Designing a minibinder against a PadR-family regulator

The site on this target, a PadR-family transcriptional regulator from Gemmatimonadota, posed a problem of mixed chemistry. Arginines and glutamates lay among aromatic rings and small helical residues, so a binder had to cover nonpolar surface without leaving polar groups stranded away from water.

Target sequence: MDLLPGTLELLILRGLRWEPTHGAGVGAWIRLVTNGAFALEEGTLYPALQRLERRGWIESEWGTSDHGRKARFYHLTAAGRQALPRLVEQWEAYVGAVDRAIRYGNPKGLWARPPDRGPPGPERSRAG

The starting binder, 64 residues long: SKMEEFVESLSKEELIDLIYDLEIPIQEYYDKKAKGEETKISDEEFEIKGKMLNLAIKILIEKQ

Here is the predicted structure of the unmutated complex.
Amino acid sequence: MDLLPGTLELLILRGLRWEPTHGAGVGAWIRLVTNGAFALEEGTLYPALQRLERRGWIESEWGTSDHGRKARFYHLTAAGRQALPRLVEQWEAYVGAVDRAIRYGNPKGLWARPPDRGPPGPERSRAG
Amino acid sequence: SKMEEFVESLSKEELIDLIYDLEIPIQEYYDKKAKGEETKISDEEFEIKGKMLNLAIKILIEKQ
Repeated sequence: MDLLPGTLELLILRGLRWEPTHGAGVGAWIRLVTNGAFALEEGTLYPALQRLERRGWIESEWGTSDHGRKARFYHLTAAGRQALPRLVEQWEAYVGAVDRAIRYGNPKGLWARPPDRGPPGPERSRAG
Repeated sequence: SKMEEFVESLSKEELIDLIYDLEIPIQEYYDKKAKGEETKISDEEFEIKGKMLNLAIKILIEKQ
């Protein structure tokens, strides 16, 4: 399924919480923890990393993995660490609002006039 | 596809190597584009490498 706007950034920041990680590593983490639920296509992840870097929430440097492989490693900045709980709160509020709408009953009662004298009950008007 | 058959045939170690090798030109492409500079690989080469990278990551996870 497609990612909702802003959720990829949240997932990236969450995936960088522990240690510096290269882009493919963040992508793999997202796929793993979400059980592949999202279509994380080519050209989606790296533009999101760039947006977060331009915003100053992550930084990156060329480096070497524990296995001697060259990669670009991303890490959270102080601003990114501060932004993460706000993004989580916003997500929780969004999900809560949508969930309430999905479970809400027929709103027809919203438009009903309060009875000032209520009509006769069904039993009063129908002897069966 | 031929790409899917190739990537599926790789061992876990070969997949990890492929992912690291693909990511370098992909990252450099995005860096150049962000600066408005000429890229080393074409847009077509970039798209092919990107598709292969995403597939390799998918299959690496499946082989876990």

All structures and binding effects were predicted from model-generated interfaces, not measured. The binder met the target with its second and third helices. In each round, binder residues were swapped in the best design so far, and only predicted improvements were carried forward.

1. D17K+N54E changed an aspartate in helix 2 that formed a salt bridge with target R69, and an asparagine in helix 3 that hydrogen-bonded to target R31 and E42. Predicted affinity was maintained. K17 lay against target R69 and E54 against target E41, each beside a like charge. New contacts elsewhere, including binder I61 with target L32, may have offset the repulsion.

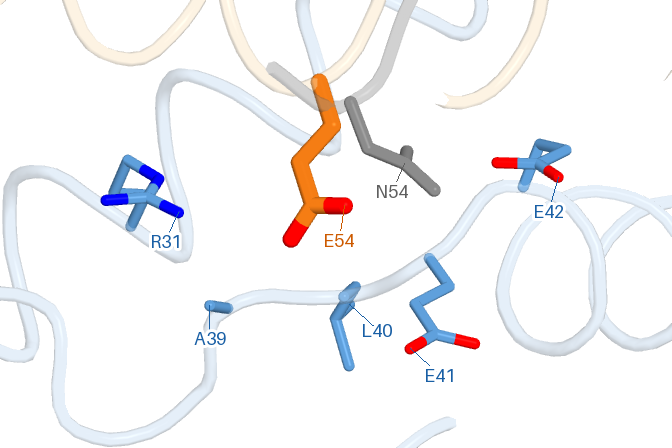
N54E near target R31, E41 and E42, with the old side chain gray, the new one orange and target residues blue. Throughout, dashed lines are the polar contacts of just the one model drawn; some don't hold up in repeat predictions, and the text doesn't count them.

2. Q27N shortened a helix 2 glutamine that rested on target W62 and R72 and hydrogen-bonded to target Y74. The expected affinity was unaltered. N27 kept the packing but lost the hydrogen bond, which suggested that this bond contributed little.

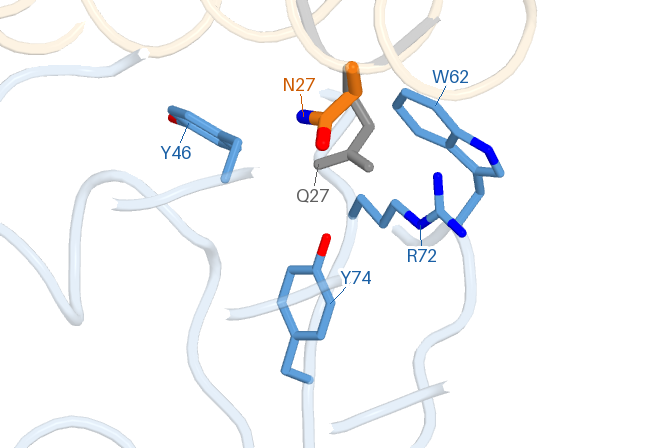
Q27N beside target Y46, W62, R72 and Y74.

3. Y30Q+A34L, in helix 2, replaced a tyrosine lying across target Y46, P47 and Q50 and an alanine that grazed Q50. The pair probably left the binder holding the target less tightly. Q30 still met target Y46 and P47, and L34 reached target Q50, but the backbone hydrogen bond from position 30 to Q50 disappeared. Losing the broad ring was a plausible cause, though neither swap was tested alone.

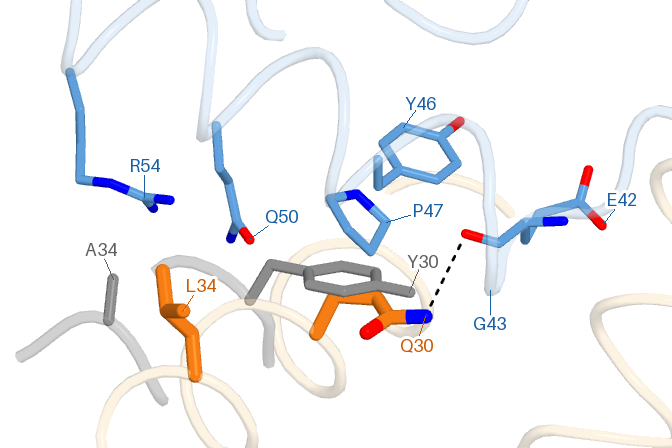
Y30Q+A34L with target E42, Y46, P47 and Q50.

4. Y20N put a small amide in place of a helix 2 ring nestled among target H22, S65, R69 and A71. It was likely a large setback. The variant could not be placed reliably on the target, so its contacts were unknown. Asparagine presumably offered too little nonpolar surface to cover this patch.

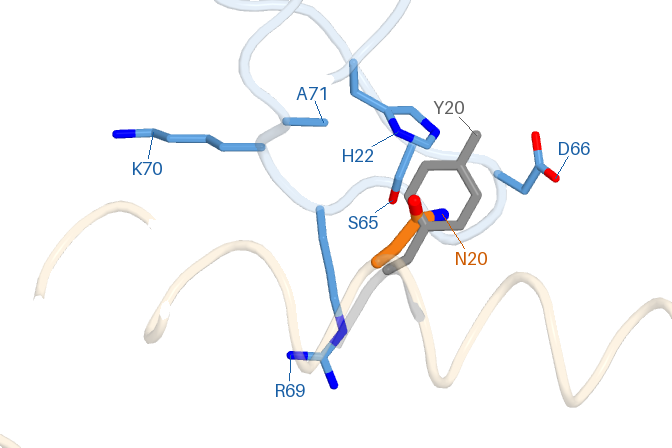
Y20N among target H22, S65, R69 and A71.

5. D17N+I61M neutralized the partner of target R69 and changed a helix 3 isoleucine touching target A28 and R31. The interface was likely as good as that of the best design so far. N17 stayed against R69 without a salt bridge, while M61 touched target A28 and L32. Again, the charge at binder position 17 seemed dispensable.

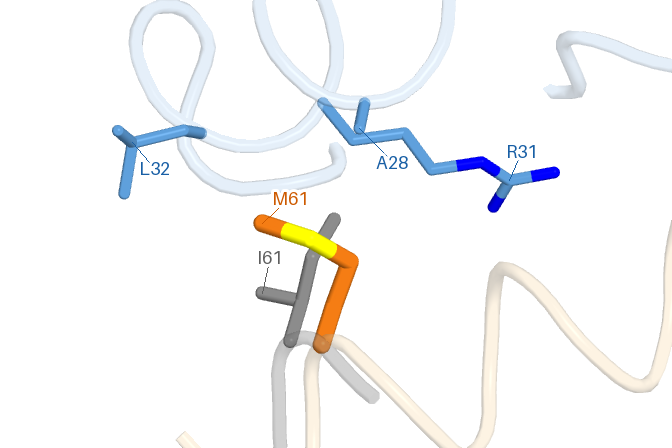
I61M beside target A28, R31 and L32.

6. D21E+Y30V lengthened another helix 2 acid paired with target R69 and replaced the tyrosine on target Y46, P47 and Q50. Predicted affinity decreased. E21 preserved the salt bridge, whereas V30 kept Y46 and P47 but lost Q50. As in round 3, suspicion fell on the missing ring, although the second swap prevented a firm assignment.

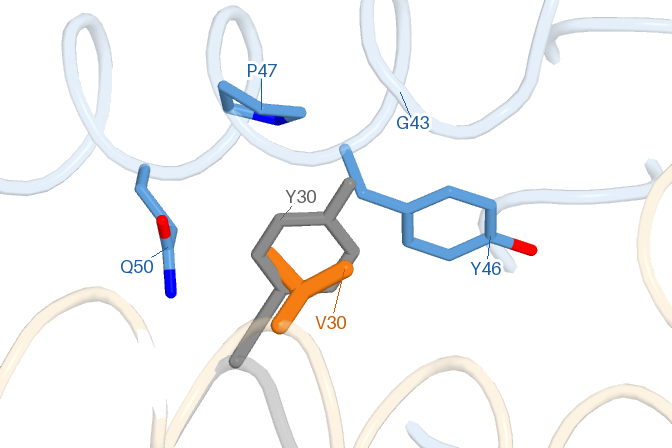
Y30V with target G43, Y46, P47 and Q50.

7. E23D+I26D altered two helix 2 residues that leaned on target Y46. The glutamate also hydrogen-bonded to target H22 and Y46 and to the backbone of target G23 and A24. Computed affinity was severely compromised, and no dependable bound arrangement emerged. The shorter D23 may have failed to reach its partners, and D26 may have pressed a charge against the aromatic ring.

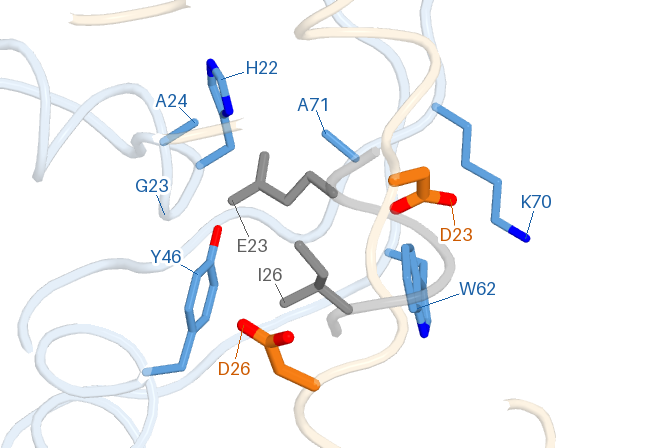
E23D+I26D laid onto the earlier design's pose, with target H22, G23, A24 and Y46.

8. E23F changed that glutamate alone, putting a ring where it had bonded to target H22, G23, A24 and Y46. Binding probably became far weaker. The model settled on no convincing complex. A carboxylate suits the exposed backbone NH groups at the start of a helix, where target G23 and A24 sat, so the likely trouble was a bulky side chain unable to replace those hydrogen bonds.

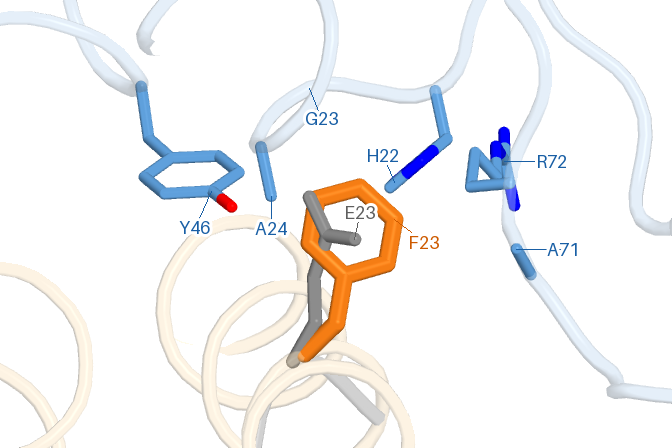
E23F laid onto the earlier design's pose, near target H22, G23, A24 and Y46.

9. I57E placed an acid in helix 3 where isoleucine had covered target A24, A28 and R31. This was likely a major setback. E57 only brushed A24 and formed no salt bridge with R31, while binder N54 lost its hydrogen bond to that arginine. Alanine methyl groups cannot repay a carboxylate for the water it sheds, which may explain the loss.

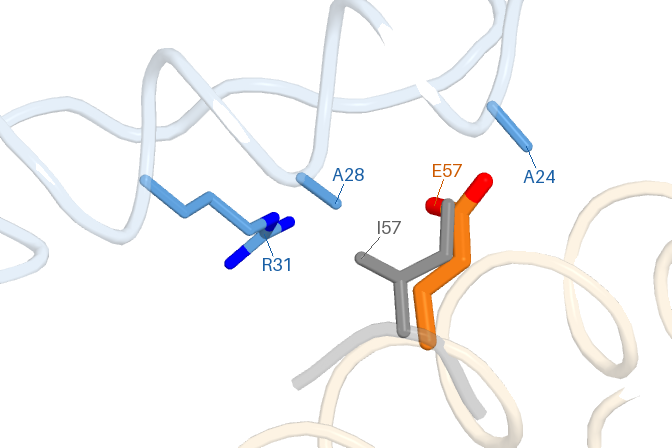
I57E facing target A24, A28 and R31.

10. F46H+I57V changed a helix 3 phenylalanine with no lasting target contact and trimmed the isoleucine on target A24, A28 and R31. The interface was likely better than that of the best design so far, and both swaps were kept. Binder H46 and Y30 now hydrogen-bonded to target E42, while binder N54 gave up its bonds to target R31 and E42. V57 retained only target A28. Better pairing of E42 was a plausible reason, but neither swap could be credited separately.

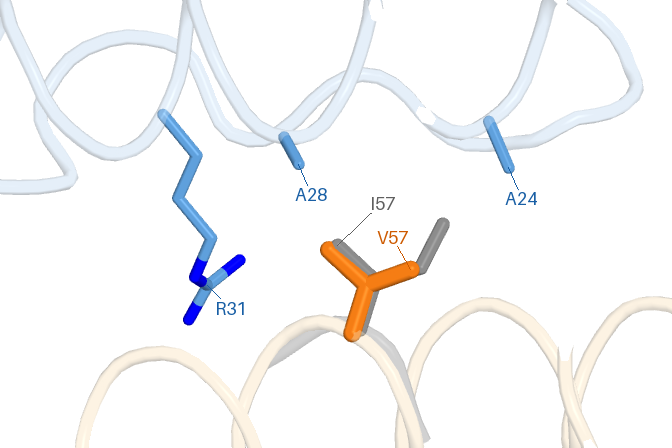
I57V facing target A24, A28 and R31.

11. Q27N was tried on this new background, where the glutamine touched target Y46, W62 and R72 and bonded to Y74. Predicted affinity increased, and the swap was carried forward. N27 kept W62 and R72, and binder I26 and L53 gained contact with target E42. The shorter amide perhaps let the helices settle differently, though the contacts did not fully explain the contrast with round 2.

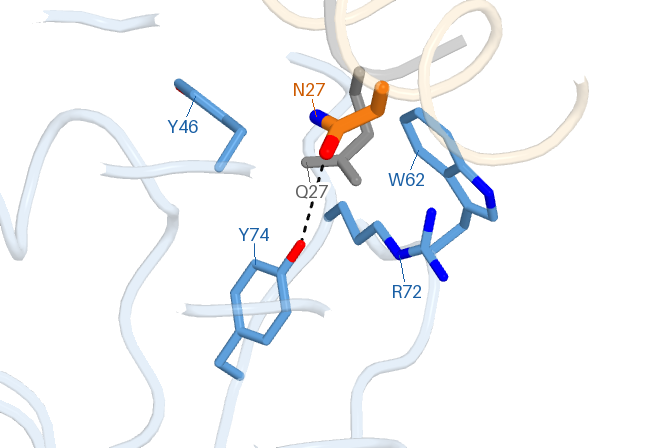
Q27N among target Y46, W62, R72 and Y74.

12. D21Y put an aromatic ring in place of an aspartate salt-bridged to target R69. Modelled affinity was unaltered. Y21 made no persistent contact with the target, implying that the bridge was worth little, as is common for ion pairs exposed to water.

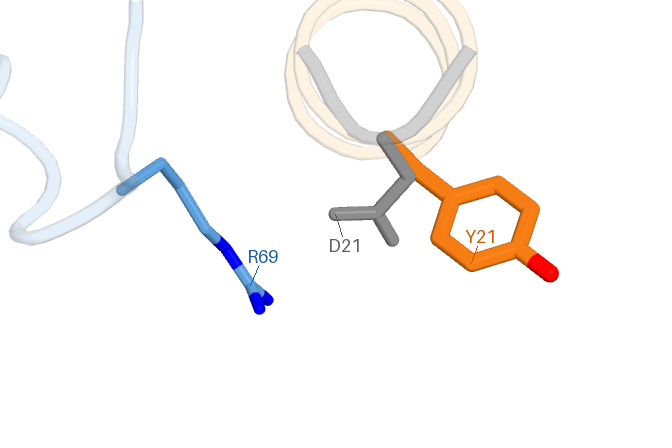
D21Y near target R69.

13. D21Q exchanged the same partner of target R69 for a neutral amide. The binder probably held the target just as tightly. Q21 also found no regular partner, supporting the inference that this position was tolerant.

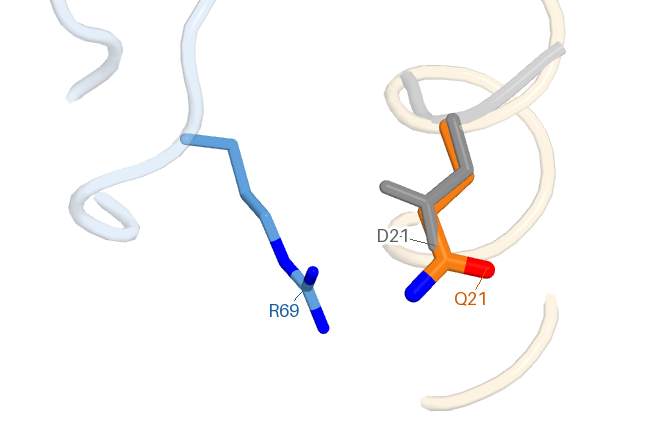
D21Q near target R69.

14. D17L+I61V replaced the other aspartate bridged to target R69 and shortened the isoleucine on target A28 and R31. The pair was likely an improvement, and both swaps were kept. L17 lay against R69, V61 added target L32 to the earlier contacts, and binder Y20 reached target H67. Closer nonpolar fit may have helped, but similar contacts had appeared in round 5 without a gain.

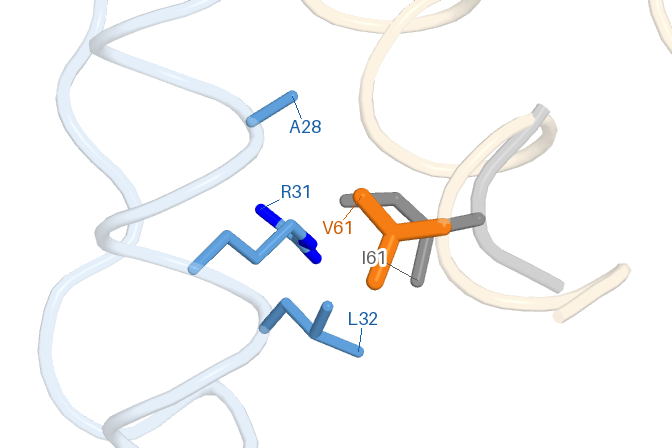
I61V beside target A28, R31 and L32.

15. L17N made the residue lying against target R69 polar again. The interface was likely equal to that of the best design so far. N17 still touched R69 and added a hydrogen bond to it, so leucine itself appeared unnecessary for the previous gain.

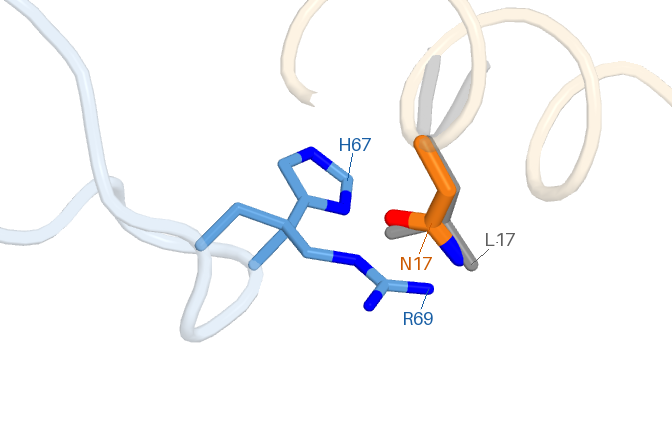
L17N with target H67 and R69.

16. Y20L substituted an aliphatic side chain for the ring among target H22, S65, H67, R69 and A71. Predicted affinity was maintained. L20 held on to H22, S65 and R69. Set beside round 4, this suggested that the position needed hydrophobic bulk more than aromaticity.

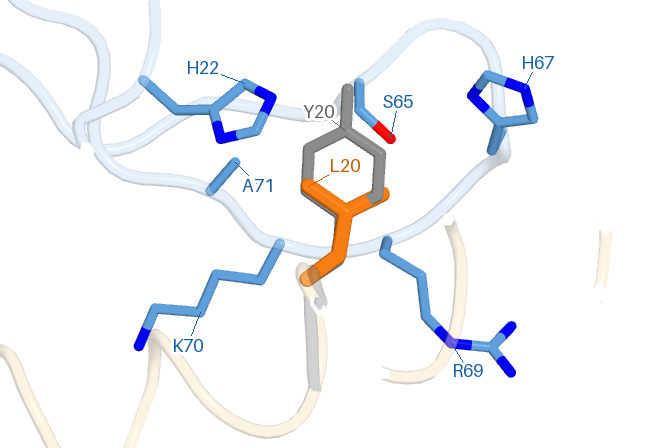
Y20L among target H22, S65, H67, R69 and A71.

17. I16S+K58R changed a helix 2 isoleucine on target H67 and a helix 3 lysine on target R31. Expected affinity was unaltered. S16 scarcely reached H67, which binder Y20 also released, and R58 stayed against R31 despite their like charges. These contacts were probably peripheral.

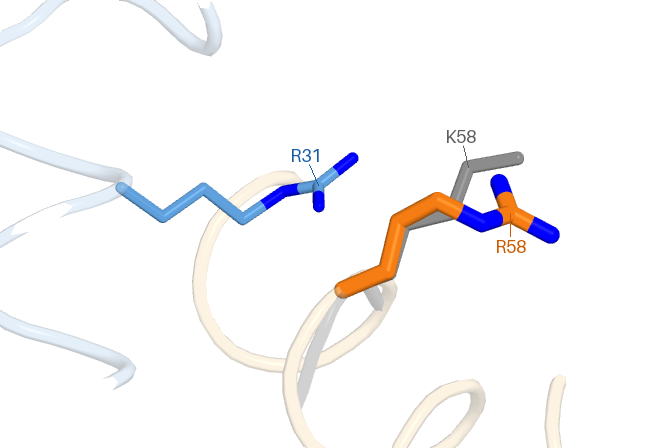
K58R beside target R31.

18. Y30K+L53N replaced the tyrosine engaging target E42, Y46, P47 and Q50 and a helix 3 leucine on target E42 and Y46. The pair probably left the binder bound far less tightly. No trustworthy placement on the target was found. Stripping nonpolar cover from target Y46 may have cost more than any attraction between the lysine and E42 could return.

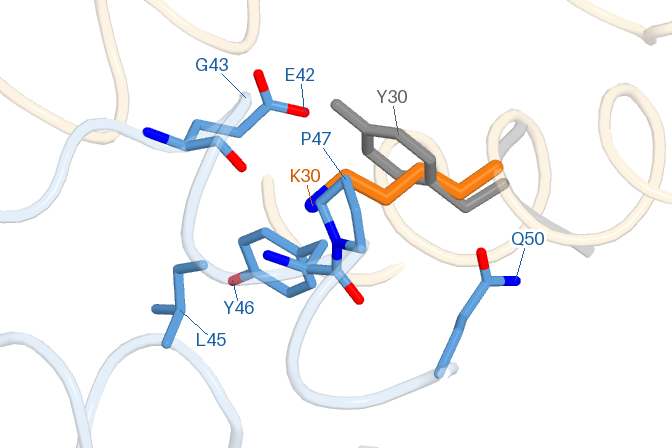
Y30K laid onto the earlier design's pose, with target E42, Y46, P47 and Q50.

The best design overall came from round 14 and carried D17L+Q27N+F46H+I57V+I61V. It was predicted to bind far better than the starting design, with a confidently modelled interface.

Final sequence: SKMEEFVESLSKEELILLIYDLEIPINEYYDKKAKGEETKISDEEHEIKGKMLNLAVKILVEKQ

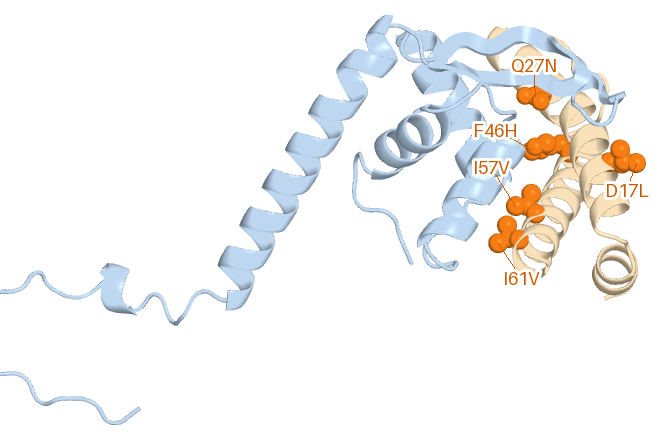
The whole final complex, with the target pale blue, the binder pale orange and side chains that differ from the start as orange spheres.

On binder helix 2, the predictions favored glutamate at 23 to bond with target H22, Y46 and the G23 and A24 backbone, and a large hydrophobic residue, tyrosine or leucine, at 20. They also favored keeping binder Y30, I26 and L53 around target Y46, although these were changed only in paired swaps. Asparagine at 27 helped only once F46H+I57V was present.

On binder helix 3, they favored compact nonpolar residues at 57 and 61 against the target helix bearing A28, with histidine at 46 facing target E42, though these gains also came in pairs. Binder positions 16, 17, 21 and 58 were tolerant, and neither salt bridge to target R69 appeared necessary. The changes to avoid, by these predictions, were a small polar residue at 20, a ring or shortened acid at 23, an acid at 57, and loss of the nonpolar cover over target Y46.